A phenylalanine on a strand of the target offers its aromatic ring to a nanobody, with an isoleucine, a leucine and a tyrosine nearby and charged residues around them. The target is a 4'-phosphopantetheinyl transferase domain-containing protein from Allofrancisella.

Target sequence: MQNVYIFILATKNFTPIGIAKVLKDRFSIEISPNQKSFSNFIRYWVFSEYFKIKNPLFYVDDNNKPFLISSKDFKFSISHTTETVVIAVANNDIGIDVENINIKRKFLNVAERYFNERESQILRESSNLDKDFYTLWTLKEAQVKRNGLGIAYGFAEAKFSRNNRSWHSDNYPNDFFSFEKNEDIFSVCSKNIANKNISVFNIIEDFSFQEFKIA

Starting nanobody: QVQLQESGGGLVQAGGSLRLSCAASEHWSRIRVMGWFRQAPGKEREFVAAIILKSGNTYYADSVKGRFTISRDNAKRTQYLQMSSLKPEDTAVYYCAAVARRTWSGNKEHYGYWGQGTQVTVSS

The predicted pose of the binder on its target:
Amino acid sequence: MQNVYIFILATKNFTPIGIAKVLKDRFSIEISPNQKSFSNFIRYWVFSEYFKIKNPLFYVDDNNKPFLISSKDFKFSISHTTETVVIAVANNDIGIDVENINIKRKFLNVAERYFNERESQILRESSNLDKDFYTLWTLKEAQVKRNGLGIAYGFAEAKFSRNNRSWHSDNYPNDFFSFEKNEDIFSVCSKNIANKNISVFNIIEDFSFQEFKIA
Amino acid sequence: QVQLQESGGGLVQAGGSLRLSCAASEHWSRIRVMGWFRQAPGKEREFVAAIILKSGNTYYADSVKGRFTISRDNAKRTQYLQMSSLKPEDTAVYYCAAVARRTWSGNKEHYGYWGQGTQVTVSS
């Protein structure tokens, strides 16, 4: 049975200069120390140090979406907030999205624009609008990233309902996994993920992997 | 559907050369990446080389850098792996692989199309 692996990095625990140095020293990658350094770091570090792919090679397409060109076995998706970077890795197509619930928005206006009427009504009736909005948003984004459809078209295809405080996909009932960590909401979309082993790790200050158990 | 057919494998002495070919019979314009993987007996299939069809940029495993060259011929809808300075450790079944978009199935950034493989045997 194939596993799903999720790796989380809190950017406050690292510096862009330090990350760029690791990229240069270990992988011969020259990149300016900036926000993109964390996304580059996490994919190189995870495939090299966890999955033991010597010298992982990436092709980056015109949309700045990287593909691991040197492996037939692994697919991945990366997402970030201001302070968090996450990568999800599987053997099947996979999408991940992360959002911080403390970022305030005109949630119902955004829902009216991007979500269907049933979903919008769930949000109008919500007792925890911020959390429900970001849970639904991240579920839809994860599906769009798995399928590659983009927000405008892909959100129409990504339909969800809510029952007993759980979100359920209309079209892919076994393909979603969501969790919270430190007020970030994460949603992952991959075939049959509901029935797979899911391992979640923090990348900590010495770059080692520390397992995080989801309650 | 993208369909891939390898040719050019065989028996060669160490230090020798072979050229592998992989033709795509359909949907060449949808192919973004062509590559080669190999599988020695009792081992997992491993990456050898890849070429980006649009740009011509190439990628190689460390074990073959400087000895193998991947190229493409768009008119013949074919990619090639020129193997030189062959070693017994290069003995494997070589598989052509492709990354291509499907019509409306979203992003399929992985090797979804494979040939049947061609045997390369390098005598010691």

That phenylalanine, F67, meets V99, E109 and Y111 of the binder's CDR3 loop, while the binder's framework lies against target L57 and the loop from I69 to K72. Numbering runs sequentially along each chain, without an antibody scheme. Plausible as they may be, all structures and binding effects here are computed, not measured. The starting nanobody is the current lead until a mutation improves on it.

## Round 1: Arginine at 59

Binder Y59, in CDR2, rests on target L57 and I69. What does Y to R at position 59 do?

Prediction: The mutation is predicted to destabilize the complex and is dropped. No reliable pose emerges, but a flexible, charged side chain is probably a poor partner for these greasy residues.

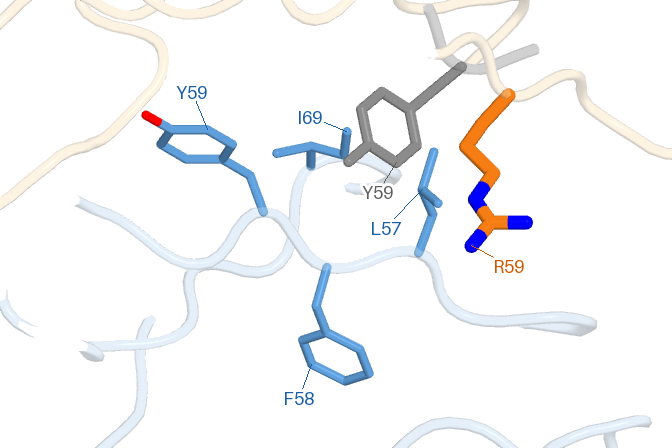
Y to R at position 59, with the old side chain gray, the new one orange, and target L57, F58, Y59 and I69 blue. Each close-up shows one of several predicted models, with close polar atoms joined by dashes; the description keeps to bonds found in a majority of the models.

## Round 2: Serine at 57

Binder N57, also in CDR2, has no lasting contact with the target. Does N to S at position 57 matter?

Prediction: Modelled stability is about the same, so the current lead stays. Serine makes no lasting contact either. Elsewhere, binder K108 loses its salt bridge to target D93 at no evident cost.

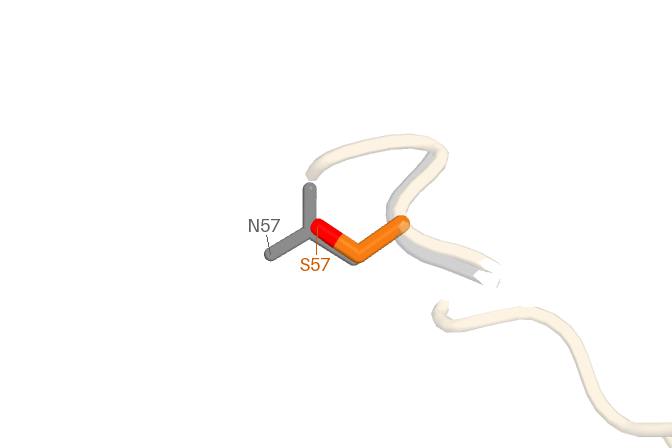
N to S at position 57, with no target residue near enough to draw.

## Round 3: Glutamate at 59

What if Y to E at position 59 replaces the ring on target L57 and I69 with an acid?

Prediction: Glutamate is expected to destabilize the complex, and tyrosine stays. The pose is uncertain, though losses with both charges suggest that the missing ring matters more than the sign.

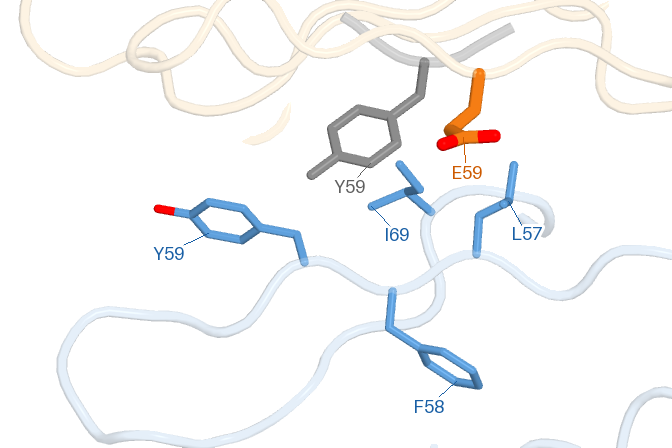
Y to E at position 59, beside target L57, F58, Y59 and I69.

## Round 4: Glycine at 111

Binder Y111 lies against target F67 and I69 and hydrogen bonds to the I69 backbone. How does Y to G at position 111 fare?

Prediction: It is predicted to destabilize the complex severely and is discarded. No dependable pose results. Glycine has no side chain to cover that surface and may also loosen CDR3.

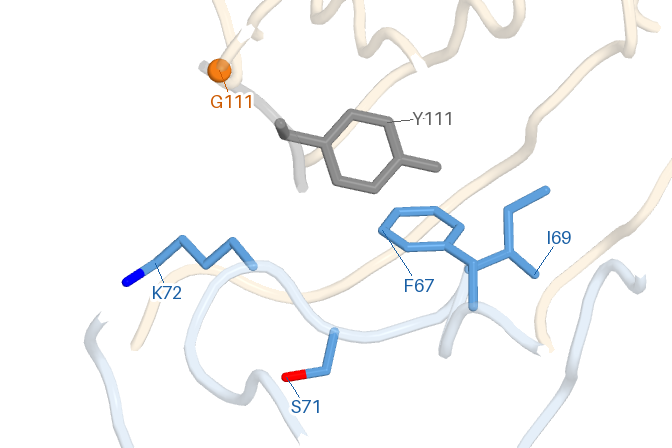
Y to G at position 111, overlaid on the earlier pose with target F67, I69, S71 and K72.

## Round 5: Alanine at 106

Binder G106, in CDR3, grazes target N147 and G148. What follows from G to A at position 106?

Prediction: The added methyl is predicted to destabilize the complex greatly, so glycine remains. The variant cannot be placed reliably, and glycine's faint contacts do not explain the loss.

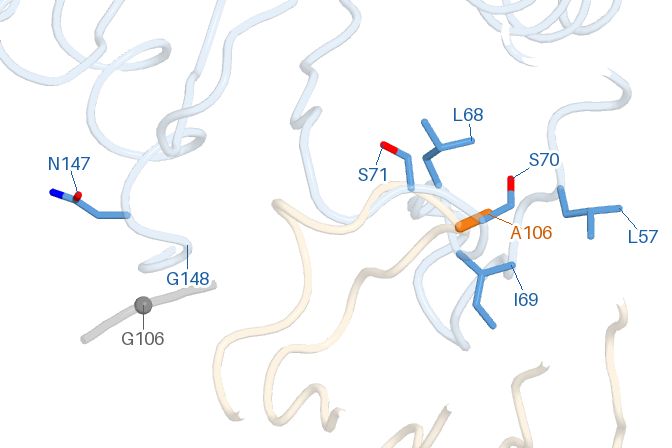
G to A at position 106, overlaid on the earlier pose with target residues including I69, N147 and G148.

## Round 6: Leucine at 104

Binder W104, in CDR3, only brushes target L149. What comes of W to L at position 104?

Prediction: Leucine is predicted to stabilize the complex and joins the current lead. It has no persistent target contact itself. Binder K108 trades its salt bridge with target D93 for hydrogen bonds to the target backbone at I94 and K145, and binder R32 loses its bridge to target D61. The benefit may be indirect, with a smaller side chain letting the loop settle differently.

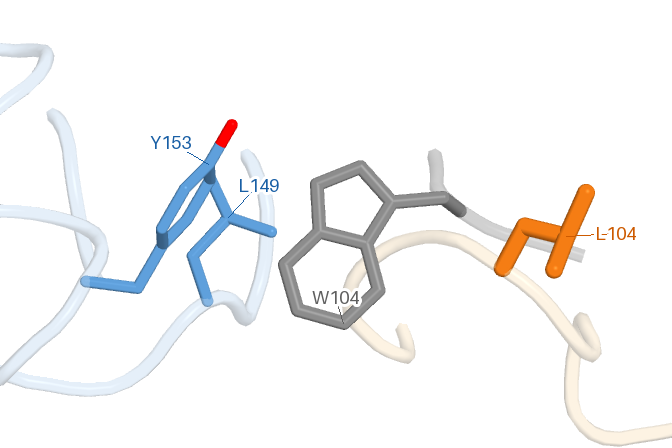
W to L at position 104, near target L149 and Y153.

## Round 7: Tryptophan at 112

Binder G112, in CDR3, makes no regular contact with the target. What happens with G to W at position 112?

Prediction: This mutation is predicted to stabilize the complex substantially and is carried forward. The new ring sits against target F67, I69 and K72, probably burying nonpolar surface that glycine cannot reach.

The pose also shifts. Binder R32 meets target Y59, and binder E109 gains salt bridges to target K65 and K75. Binder V33 and A50 leave target I69, and binder K108 loses its bond to target I94.

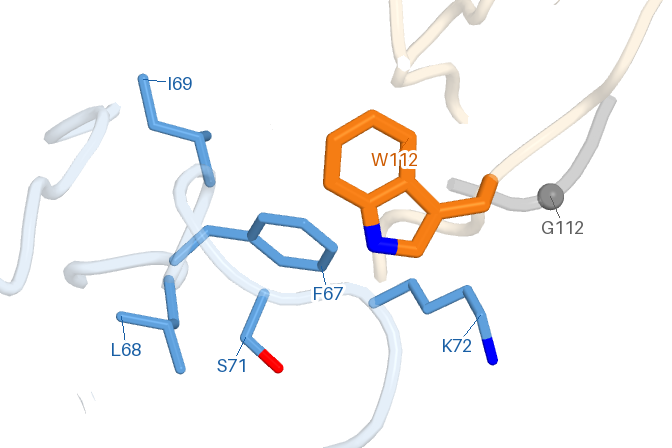
G to W at position 112, among target F67, L68, I69, S71 and K72.

## Round 8: Isoleucine at 106

Binder G106 now skims target G148 and L149. How does G to I at position 106 compare?

Prediction: Computed stability is essentially unchanged, and the current lead keeps glycine. Isoleucine reaches target L149 and Y153, while binder H110 meets target Y59. Extra contacts evidently need not improve a design.

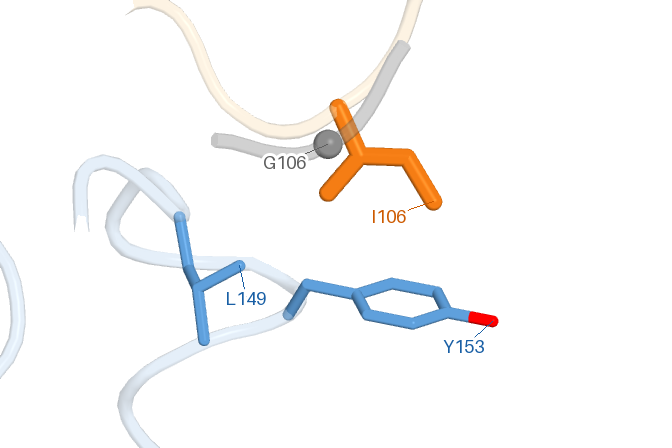
G to I at position 106, with the old binder overlaid on the new pose near target L149 and Y153.

## Round 9: Tryptophan at 99

Binder V99 presses against target F67. What is the effect of V to W at position 99?

Prediction: Here tryptophan is expected to destabilize the complex sharply, so valine stays. There is no trustworthy pose, but with binder W112 already against F67, another large ring may not fit.

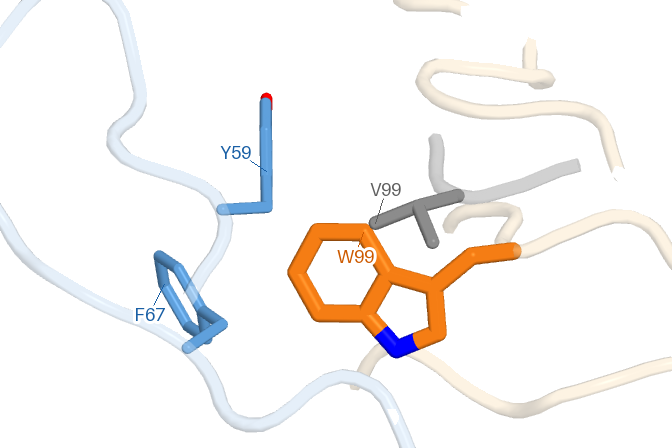
V to W at position 99, beside target Y59 and F67.

## Round 10: Asparagine at 109

Binder E109 forms salt bridges with target K65 and K75 and lies near the similarly charged target D93. Which way does E to N at position 109 go?

Prediction: The swap is predicted to stabilize the complex and enters the current lead. Asparagine hydrogen bonds to target K65 and the backbone of target R146. Relief from repulsion by D93, together with these bonds, plausibly outweighs the lost salt bridges.

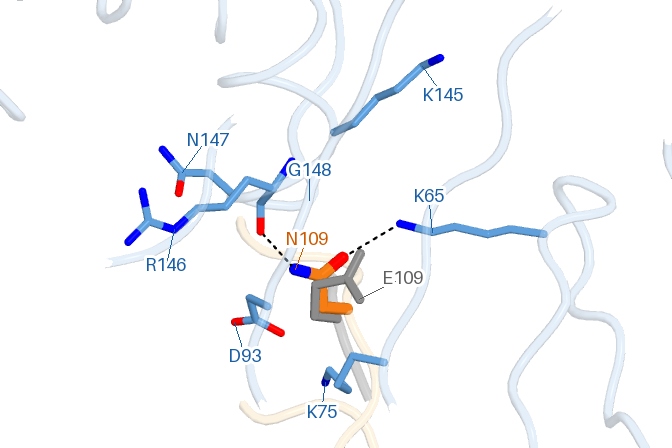
E to N at position 109, among target residues including K65, K75, D93 and R146.

## Round 11: Serine at 106

Binder G106 still lightly touches target G148 and L149. What about G to S at position 106?

Prediction: Serine is predicted to destabilize the complex markedly and is set aside. The binder takes a different pose, with the serine's backbone and side chain hydrogen bonding to target E211. Those bonds apparently cannot make up for leaving the earlier arrangement.

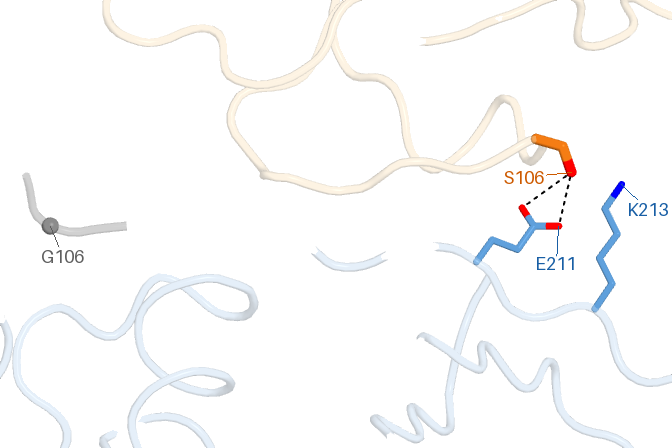
G to S at position 106, with the old binder overlaid on the new pose near target E211 and K213.

## Round 12: Valine at 52

Binder I52, in CDR2, leans on target Y59. Does I to V at position 52 change anything?

Prediction: The complex is modelled as about equally stable, so isoleucine is retained. Valine touches the same ring, suggesting that the extra carbon is dispensable. Elsewhere, binder D62 loses a salt bridge to target K54.

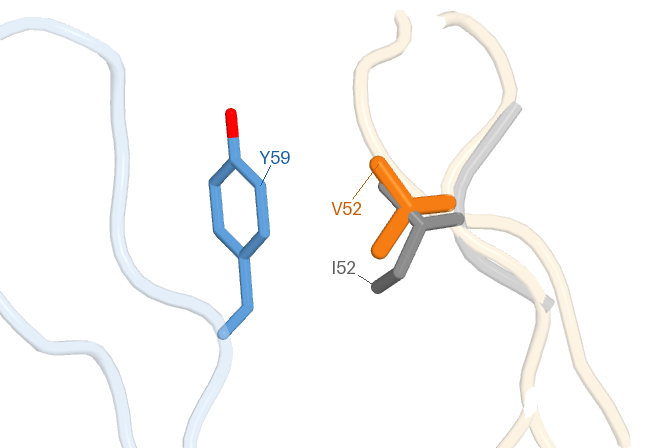
I to V at position 52, beside target Y59.

## Round 13: Leucine at 59

In the current lead, binder Y59 rests on target L57. How does Y to L at position 59 turn out?

Prediction: Although hydrophobic, leucine is predicted to destabilize the complex heavily and is rejected. No firm pose is found, but greasiness alone seems insufficient here.

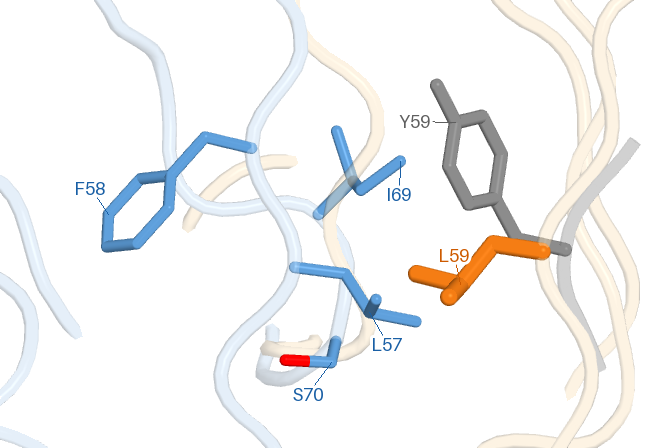
Y to L at position 59, overlaid on the earlier pose with target L57, F58, I69 and S70.

## Round 14: Threonine at 59

What if Y to T at position 59 exchanges the ring on target L57 for a short, polar side chain?

Prediction: Tyrosine stays, as threonine is expected to destabilize the complex greatly. The pose is again unresolved. Every replacement tried here lacks an aromatic ring, which points to tyrosine's flat shape as the likely asset.

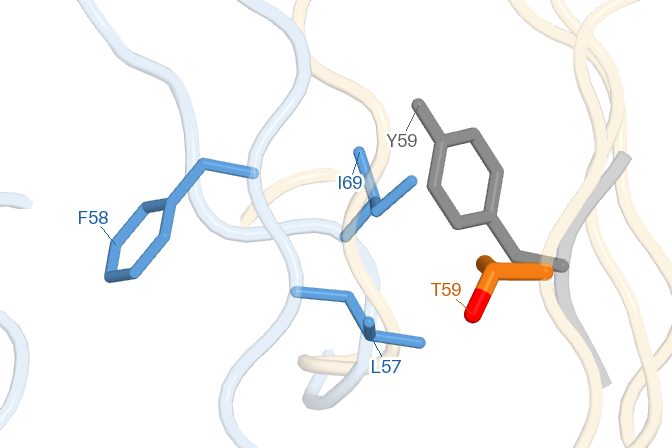
Y to T at position 59, overlaid on the earlier pose with target L57, F58 and I69.

## Round 15: Threonine at 107

Binder N107, in CDR3, makes glancing contact with target N147, G148 and L149. What does N to T at position 107 bring?

Prediction: It is predicted to destabilize the complex and is not kept. Threonine hydrogen bonds to the backbone of target N147, and binder K108 moves its backbone bond from target G148 to N147. Binder N109 now touches N147 and bonds to target D93 instead of K65. This rearranged network may be less favorable.

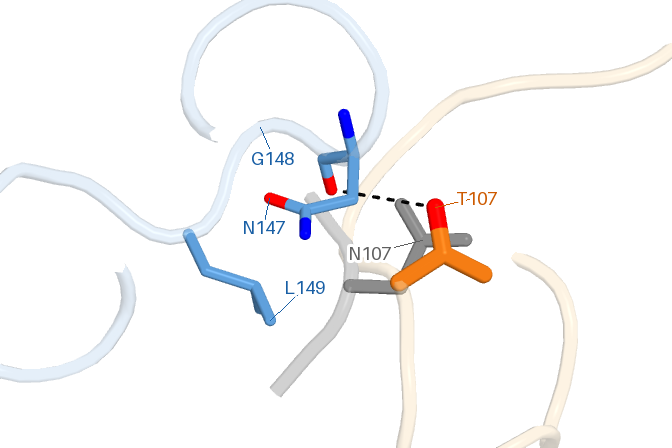
N to T at position 107, beside target N147, G148 and L149.

## Round 16: Phenylalanine at 106

With binder G106 just reaching target G148 and L149, where does G to F at position 106 lead?

Prediction: The ring is predicted to destabilize the complex strongly, so glycine stays. Phenylalanine meets target Y153, but binder F37 and R45 leave target K72, and binder F37 replaces F47 against target S70. The disturbed framework contacts may account for the loss.

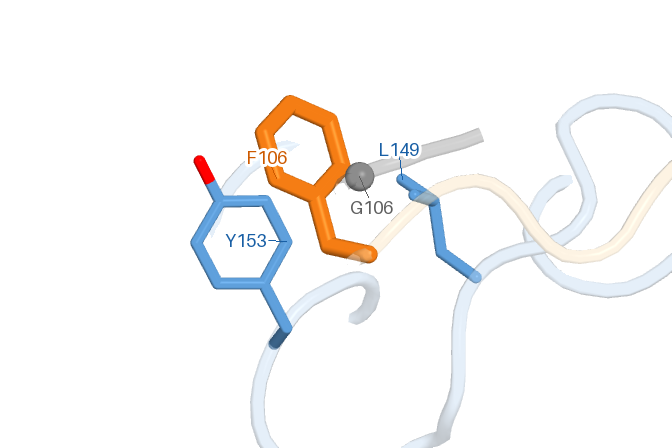
G to F at position 106, near target L149 and Y153.

## What the target wants

The best design combines W to L at position 104, G to W at position 112 and E to N at position 109. Its complex is predicted to be far more stable than the starting one, with a confidently modelled interface.

Final nanobody: QVQLQESGGGLVQAGGSLRLSCAASEHWSRIRVMGWFRQAPGKEREFVAAIILKSGNTYYADSVKGRFTISRDNAKRTQYLQMSSLKPEDTAVYYCAAVARRTLSGNKNHYWYWGQGTQVTVSS

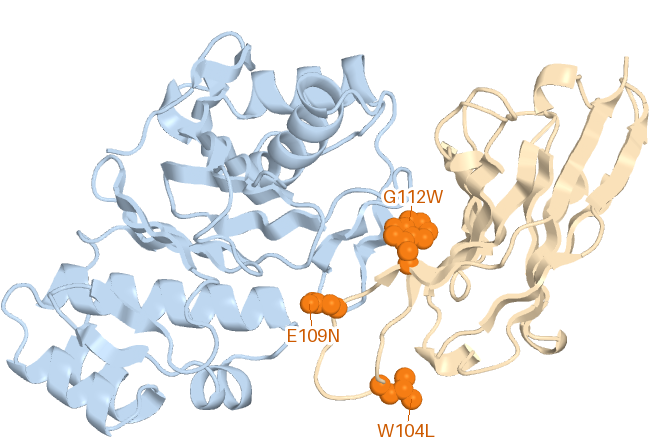
The whole final complex, with the target pale blue, the binder pale orange and the mutated side chains as orange spheres.

The predictions favor covering target F67, I69 and K72 with tryptophan at binder position 112, while keeping a compact valine at 99. They favor tyrosine at binder 59, against target L57, over charged or smaller residues. Binder Y111 is much preferred to glycine, though that comparison predates its move to target D93. Binder F37, R45, F47 and W114 hold the target loop from I69 to K72, but are untested by mutation.

Amid the target's mixed charges, the predictions favor neutral asparagine over glutamate at binder 109. They prefer leucine to tryptophan at 104 and accept isoleucine or valine at 52. They argue against threonine at 107 and against replacing glycine at 106. There, isoleucine is neutral in one lead while alanine, serine and phenylalanine are very costly in others, a pattern that size alone does not explain.